Student: The target is Replication factor A protein 3 from Polyporaceae: MADHRSPRVNKALMANYPGQTVRLIAKLITFKDNIAIVEASDGGELEVRLLTDFNHASTYLEVIGQVVDERTIKMAQYVNLGDDVDMKLADQMVQIWHDARFTGVF

The starting binder is this nanobody: ELQLVESGGGLVQAGGSLTVSCAASGRGFSLHPLGWSRQAPGKERELVAVISSGGSALYADTVKGRFTISRDNAKNTLYLQMNSLKPEDTAMYYCAAVNPETYLMEYWGQGTQVTVSG

This is the structural model for those sequences.
């Protein structure tokens, strides 16, 4: 069940959300044996631990999952985002989502 | 399905003002947060402003106090009023709708050029 109010994060923000479910825009780098290495919107690499069959058709995805530590997410769900995502702009949207002056605008 | 077209760009002197517009066709304009981004020559696209479906606005620090985003849902039109323009505001300006689930900007228009001289 997607949590639309889960914090939207990049790699740097992971440390702020231990044990919490987060949403992260990611570029898939490698995948083997239920572990994916991804690059977040800020360029940071992290490990995604998969709990389900991972059938994907695109380079970019949104990962929804629980923060294990600052470098690791346990994935609950994903959404394919296609092959053409502007990651710099995506990271700016993450930063705005966390701006205390604008919380709740979306 | 939503289609966006920017207009109103042009050449303006530093310190001047300009309004750019974004006209929408298709479905869902009033349901989306909307935004403006820009891309200067040789630079990556950067966010300028975002406005919610209810009209609340967010601005990049580089334009805060100078730019005003607004929307008219009855006319399916998004606006950006730009005041106190600087040469560094020179860029192609793009409008887009924000996907409320992913927070990615989508349905990009083709852009309108703003050039600030002086």
């Amino acid at each position: 069940m997607a949590d639309h109010r889960s914090p939207r994060v990049n790699k740097a923000l992971m440390a702020n959300y231990p044990g919490q479910t987060v949403r992260l825009i990611a570029k898939l780098i490698t995948f083997k044996d239920n572990i994916a290495i991804v690059e977040a919107s800020d360029g940071g690499e992290l490990e995604v631990r998969l709990l389900t069959d991972f059938n994907h058709a695109s380079t970019y995805l949104e990962v929804i999952g629980q923060v294990v530590d600052e470098r690791t997410i346990k994935m609950a769900q994903y959404v394919n985002l296609g092959d053409d995502v502007d990651m710099k702009l995506a990271d700016q949207m993450v930063q705005i989502w966390h701006d205390a002056r604008f919380t709740g605008v979306f | 399905e939503l289609q966006l077209v920017e207009s109103g760009g042009g050449l303006v002197q530093a310190g001047g003002s300009l309004t750019v517009s974004c006209a929408a066709s298709g479905r869902g304009f009033s349901l989306h947060p909307l935004g403006w981004s820009r891309q200067a020559p040789g630079k990556e696209r950067e966010l300028v402003a975002v406005i919610s479906s209810g009209g609340s606005a967010l601005y990049a620090d580089t334009v805060k106090g100078r730019f005003t985003i607004s929307r008219d849902n009855a006319k399916n039109t998004l606006y950006l009023q730009m005041n106190s323009l600087k040469p560094e505001d020179t860029a192609m300006y793009y409008c887009a709708a924000v996907n409320p689930e992913t927070y990615l900007m989508e349905y990009w228009g083709q852009g309108t050029q703003v050039t600030v001289s002086g």

All structures and changes in binding here are computed predictions, unconfirmed by measurement.

Numbering each chain sequentially, predict the outcome of the binder edits Glu101Asp + Met105Pro on complex formation.

Tutor: Complex formation is predicted to be disfavoured. In the binder's CDR3 loop, Glu101 forms a salt bridge with target Arg23, and Met105 rests against target Leu89. Aspartate has less reach and proline restricts the backbone, so either could hurt, but the variant cannot be placed reliably. The starting design remains the parent, meaning the best so far.

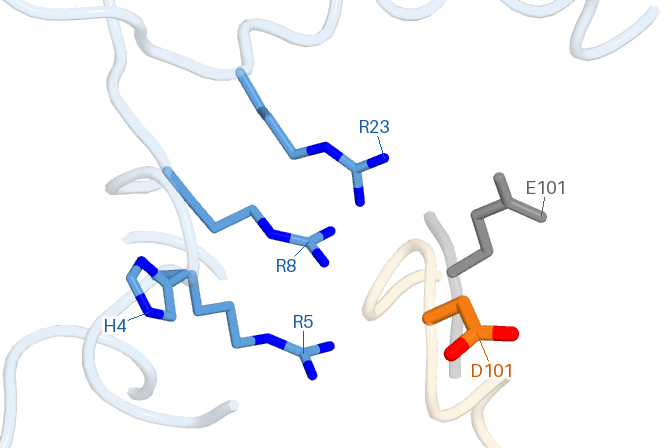
Glu101Asp near target Arg8 and Arg23, with the old side chain gray, the new one orange and target residues blue. In every panel, a dashed line is a polar contact in that particular model; the text counts only contacts that most of the models share.

Student: Tell me whether Tyr103Asn + Met105Pro affects binding.

Tutor: It seems to: predicted binding weakens. Tyr103 in CDR3 lies against target Arg8, Trp97 and Phe106, which a small polar asparagine would probably cover poorly. With the proline also present and no dependable model of the complex, neither edit can be singled out.

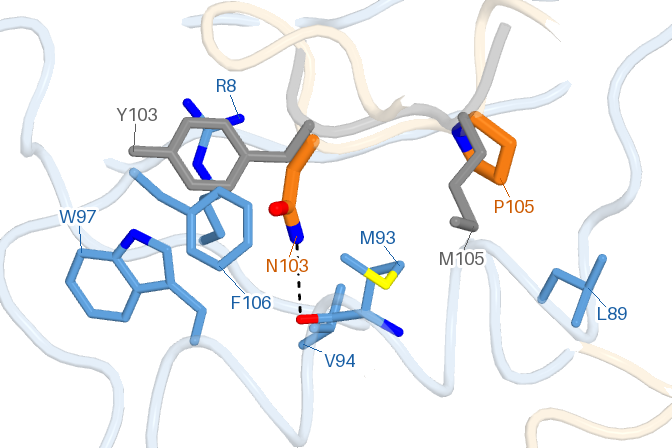
Tyr103Asn + Met105Pro with target Arg8, Leu89, Met93, Trp97 and Phe106.

Student: Is Met105Leu harmful or helpful to the complex?

Tutor: Neither; it is predicted to be roughly neutral, so the parent stays. The side chain trades contact with target Leu89 for Met93 on the same helix, apparently an even exchange of hydrophobic contacts.

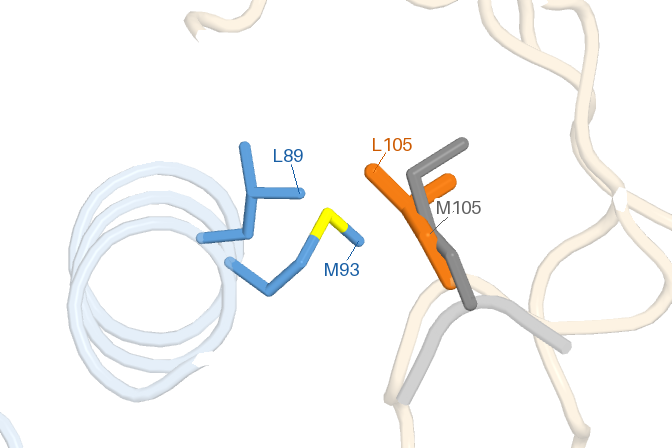
Met105Leu beside target Leu89 and Met93.

Student: Predict the outcome of Tyr103Gln on complex formation.

Tutor: It is predicted to be disfavoured. No trustworthy arrangement emerges for this variant, but glutamine is plausibly too polar to replace a ring lying against target Trp97 and Phe106.

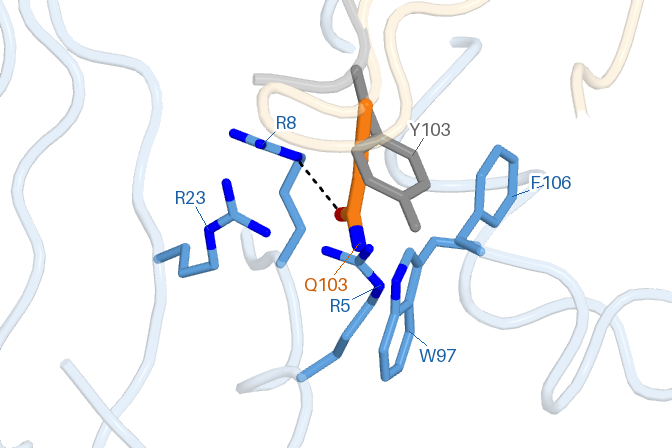
Tyr103Gln with target Arg8, Trp97 and Phe106.

Student: Does Leu58Ile + Thr102Ser affect binding?

Tutor: It doesn't appear to in the predictions, and neither edit is kept. In CDR2, Ile58 retains leucine's contacts with target Ile96 and Phe102 and adds Asp99. In CDR3, Ser102 only grazes target Leu81, where threonine sits snugly, while binder Val98 gains target Phe106. These changes may offset one another.

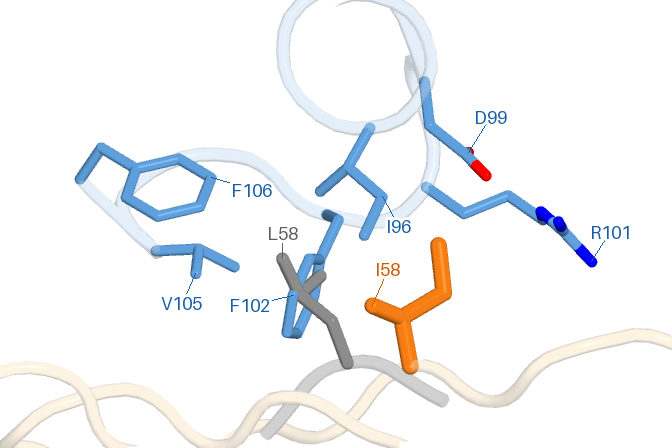
Leu58Ile with target Ile96, Asp99 and Phe102.

Student: Is Glu101Ile + Leu104Val harmful or helpful?

Tutor: Harmful, by prediction. Isoleucine cannot form the salt bridge to target Arg23. Leu104 in CDR3 nestles among target Ile25, Leu81, Val85 and Ala90, a hydrophobic patch that valine may be too short to fill. Both explanations are inferences, since the variant's placement is uncertain.

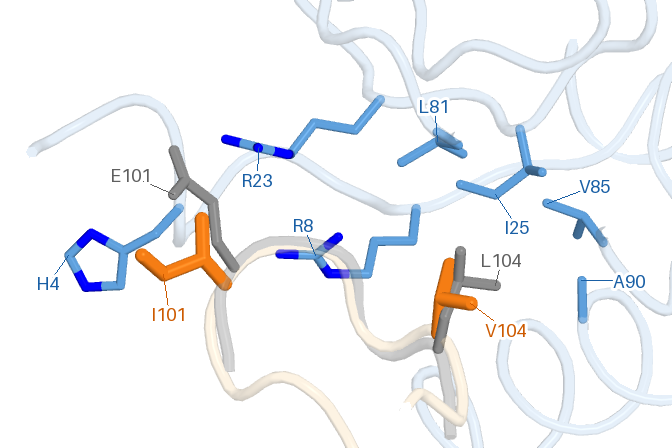
Glu101Ile + Leu104Val with target Arg23, Ile25, Leu81, Val85 and Ala90.

Student: Predict how Ser52Trp + Met105Asn changes complex formation.

Tutor: It is predicted to be strongly disfavoured. Ser52 in CDR2 sits against target Val105, where tryptophan may lack room, and asparagine would offer a polar group to target Leu89. There is no reliable model of the complex to check either idea.

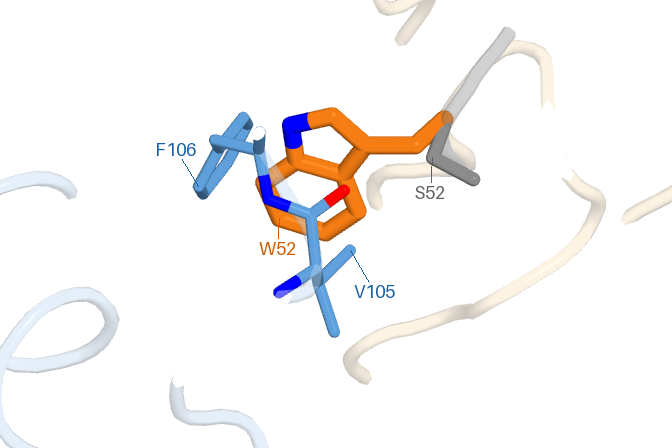
Ser52Trp near target Val105 and Phe106, with the variant laid onto the parent's pose.

Student: Tell me whether Pro33Leu + Met105Phe affects binding.

Tutor: It seems to: predicted binding improves, and this variant becomes the parent. In CDR1, Leu33 keeps proline's contact with target Phe106 and also reaches Phe102. Binder Phe105 spans target Leu89 and Met93, where methionine meets only Leu89. Broader hydrophobic coverage seems to outweigh binder Leu47 losing its backbone hydrogen bond to target Gln92 and its contact with Ile96. The credit belongs to the pair.

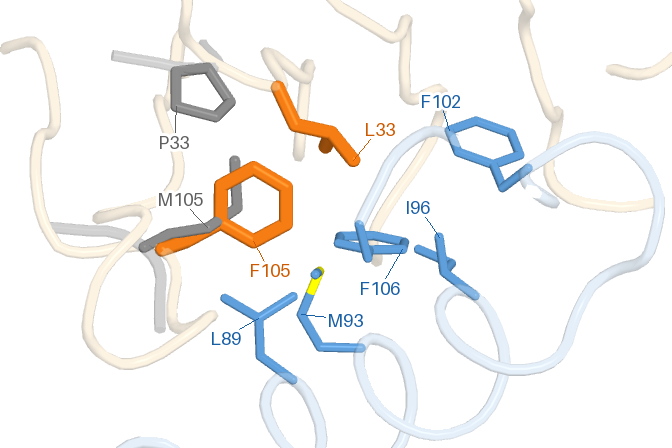
Pro33Leu + Met105Phe with target Leu89, Met93, Phe102 and Phe106.

Student: Is Ser52Leu + Leu104Phe harmful or helpful?

Tutor: Very harmful, the prediction says. In the parent, Ser52 touches target Phe102 and Val105, and Leu104 touches target Ile25, Leu81 and Ala90. Both edits add bulk where the fit may already be close, though the variant finds no convincing position that would show crowding.

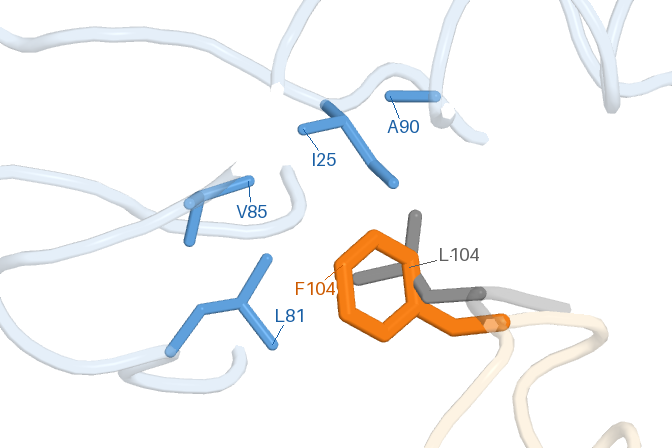
Leu104Phe with target Ile25, Leu81, Val85 and Ala90.

Student: Predict the outcome of Glu101Asp alone.

Tutor: It is predicted to leave complex formation unaffected, and is not kept. In this parent, Glu101 only brushes target Arg8 and Arg23, and aspartate does the same. With the salt bridge already absent, there seems little to lose.

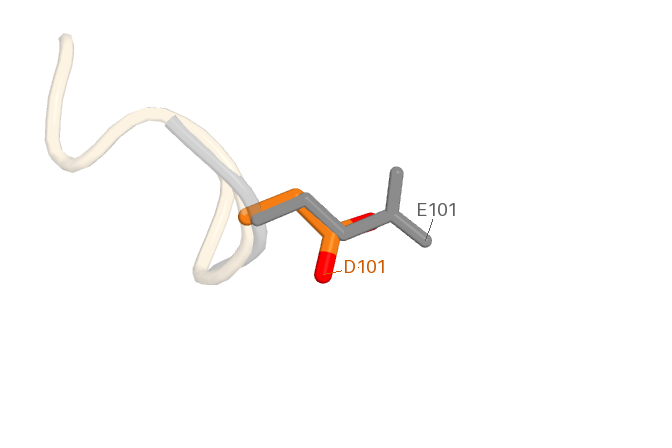
Glu101Asp, with no target residue close enough to be drawn.

Student: Does Val98Ala affect binding?

Tutor: It seems to: computed binding weakens. Val98 in CDR3 leans on target Met93, whereas alanine makes no lasting contact. Binder Leu33 picks up Met93 and binder Glu101 gains a backbone hydrogen bond to target Arg8, but these apparently do not make up for valine's methyl groups.

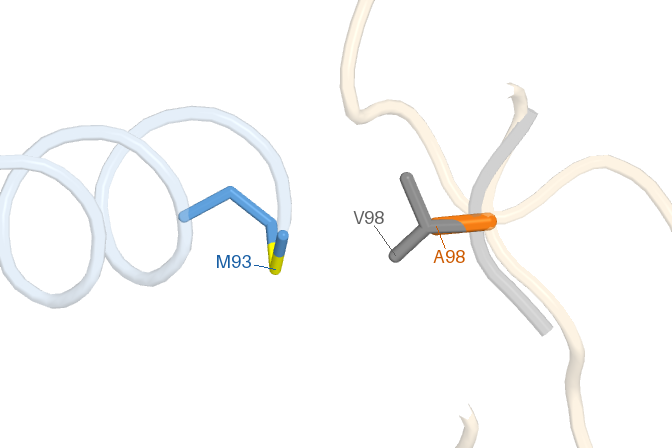
Val98Ala beside target Met93.

Student: Is His32Asn + Ala57Val harmful or helpful?

Tutor: Helpful, as modelled, and both edits join the parent. In CDR1, His32 has no stable contact, while Asn32 skims target Val105. In CDR2, Ala57 lightly touches target Arg101 and Phe102, while Val57 makes a backbone hydrogen bond to Arg101. Binder Ser56 settles against both of those residues, and Leu33 gains target Met93.

In exchange, binder Leu33, Ser52 and Leu58 lose target Phe106, Val105 and Asp99, respectively. CDR2 may be seated better overall, but neither edit is tested alone.

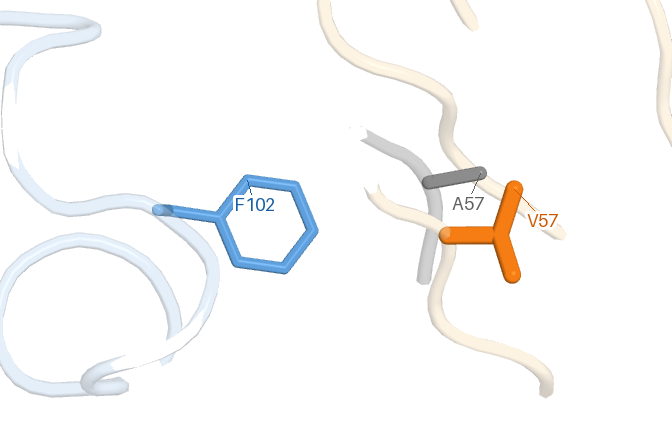
Ala57Val beside target Phe102.

Student: Predict the outcome of Tyr103Leu on complex formation.

Tutor: It is predicted to be favoured, giving a new parent. Tyrosine at this stage contacts target Arg8 and Phe106. Leucine keeps both and adds Trp97, while binder Leu33 regains Phe106. Given the earlier setback with glutamine, this site seems to want hydrophobic surface without needing an aromatic ring.

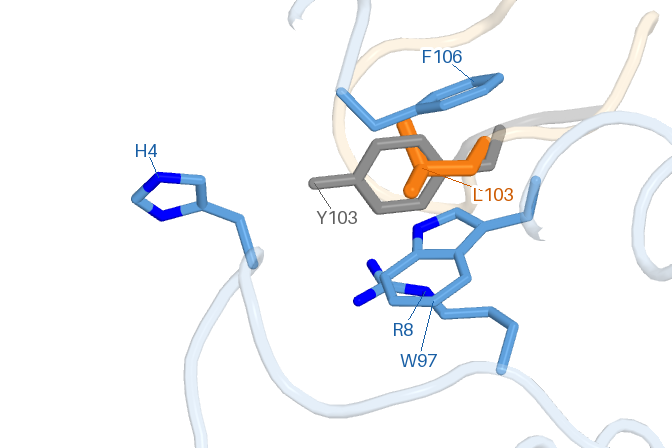
Tyr103Leu with target Arg8, Trp97 and Phe106.

Student: Tell me whether Leu33Ser + Val50Met affects binding.

Tutor: It seems to: predicted binding weakens sharply. Binder Leu33 lies against target Met93, Phe102 and Phe106, whereas serine merely grazes target Val105 and Phe106. In CDR2, Met50 keeps valine's contacts with target Ile96 and Phe102 and extends to Met93 and Phe106. Methionine may be a poor stand-in for the lost leucine, or may itself crowd the site.

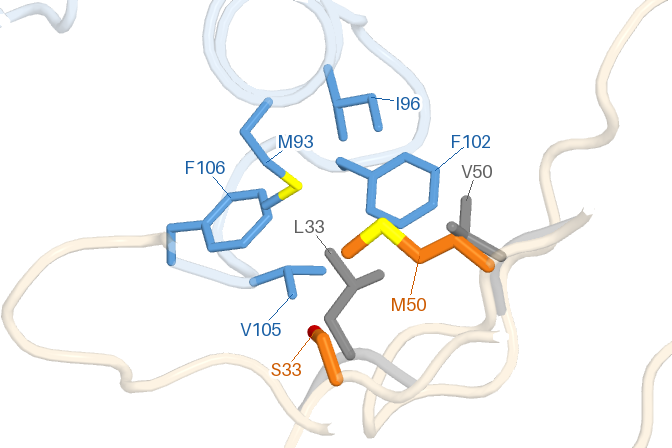
Leu33Ser + Val50Met with target Met93, Ile96, Phe102, Val105 and Phe106.

Student: Is Leu104Tyr + Phe105Ile harmful or helpful?

Tutor: It is expected to be very harmful. Tyr104 gives up leucine's contact with target Ala90, instead touching Leu81 and hydrogen bonding to Glu62. Ile105 keeps target Leu89 but loses Met93. Binder Leu33, Ser56 and Thr102 also lose contacts, suggesting a wider loosening that the new hydrogen bond cannot repay.

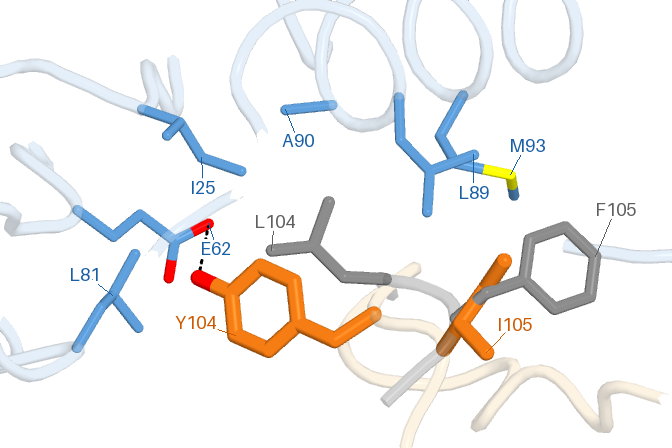
Leu104Tyr + Phe105Ile with target Glu62, Leu81, Leu89, Ala90 and Met93.

Student: Predict the outcome of Val50Trp + Phe105Arg.

Tutor: Complex formation is predicted to be strongly disfavoured. Trp50 keeps target Ile96 but trades Phe102 for Leu89 and Met93, while Arg105 keeps Leu89 and loses Met93. The binder shifts, gaining a salt bridge from its Arg45 to target Asp86 but losing CDR3 contacts with target Leu81 and Ala90. Tryptophan's bulk, a charge beside the hydrophobic helix face, or both could be responsible.

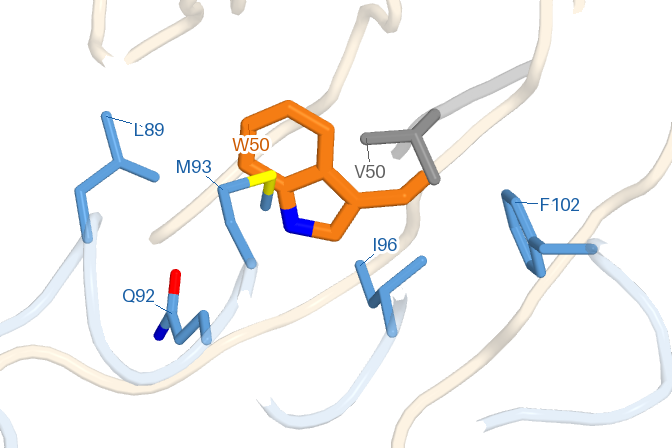
Val50Trp with target Leu89, Met93, Ile96 and Phe102.

Student: Does Thr102His affect binding?

Tutor: It seems to: predicted binding improves, and the edit is carried forward. Threonine and histidine both rest on Leu81, in a target strand, so the contacts do not explain the gain.

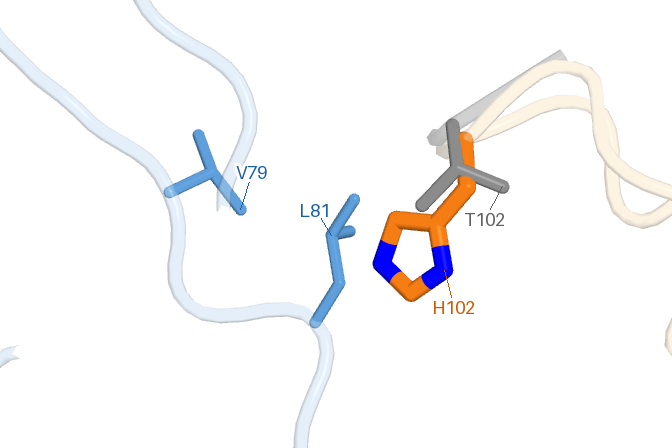
Thr102His beside target Val79 and Leu81.

Student: Is Ser52Leu alone harmful or helpful?

Tutor: Very harmful, by prediction. Leucine touches target Phe102 and Val105 just as serine does, but binder Leu33 loses Phe102, and binder Ser56 loses a hydrogen bond to the backbone of target Arg101. The larger side chain probably wedges this target loop away from its other partners.

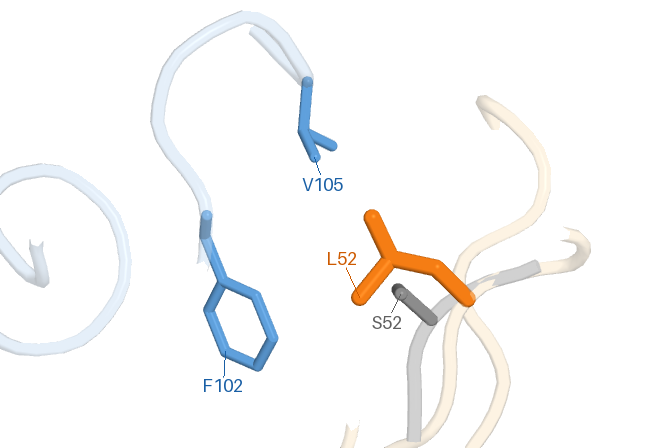
Ser52Leu beside target Phe102 and Val105.

Student: Predict the outcome of Ser52Trp + Val57Gln.

Tutor: Complex formation is predicted to be strongly disfavoured. Gln57 preserves the backbone hydrogen bond to target Arg101. Trp52 keeps target Phe102 and Val105 and adds Gly104, but binder Leu33 loses target Phe106. Crowding at position 52 would fit every enlargement tried there, though the glutamine may contribute.

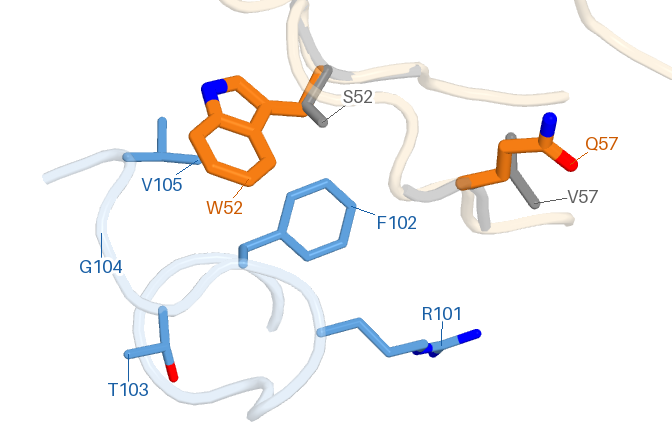
Ser52Trp + Val57Gln with target Arg101, Phe102, Gly104 and Val105.

Student: Which design comes out best overall?

Tutor: The one carrying His32Asn + Pro33Leu + Ala57Val + Thr102His + Tyr103Leu + Met105Phe. It is predicted to bind far better than the starting design, and its interface is modelled with confidence. Its sequence is: ELQLVESGGGLVQAGGSLTVSCAASGRGFSLNLLGWSRQAPGKERELVAVISSGGSVLYADTVKGRFTISRDNAKNTLYLQMNSLKPEDTAMYYCAAVNPEHLLFEYWGQGTQVTVSG

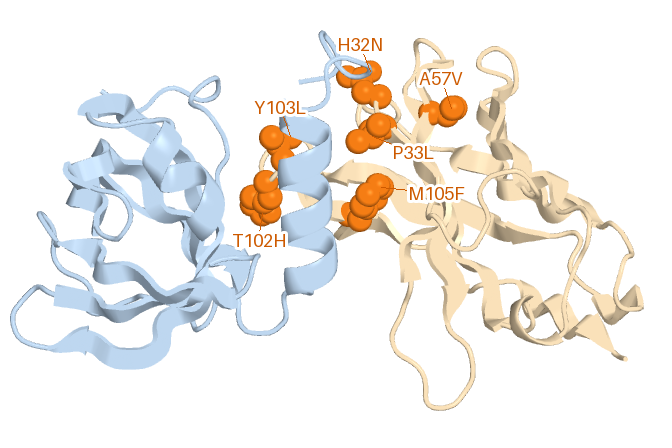
The whole final complex, with the target pale blue, the binder pale orange and side chains that differ from the start as orange spheres.

Student: What does this target want from a binder?

Tutor: The predictions favour hydrophobic coverage of the target helix bearing Leu89, Ala90, Met93 and Ile96, and of the following loop bearing Phe102, Val105 and Phe106. Binder Leu33 and Val50 bridge the two. Binder Val98, Leu104 and Phe105 line the helix, supported by framework Leu47 and Trp108 and by a salt bridge from framework Arg45 to target Asp86.

In CDR3, they also favour leucine at 103, against target Arg8 and Phe106, and histidine at 102, against target Leu81. In CDR2, they favour a small serine at 52, with Ser56 and Val57 hydrogen bonding to target Arg101 and Leu58 resting on target Phe102.

Single edits argue against enlarging binder position 52, trimming 98 to alanine or putting a polar amide at 103. Paired edits suggest, less firmly, avoiding serine at 33, extra bulk at 50, a smaller or aromatic replacement for Leu104, and proline or polar residues at 105. Throughout, the predictions favour side chains that fill their own site while leaving their neighbours room to reach the target.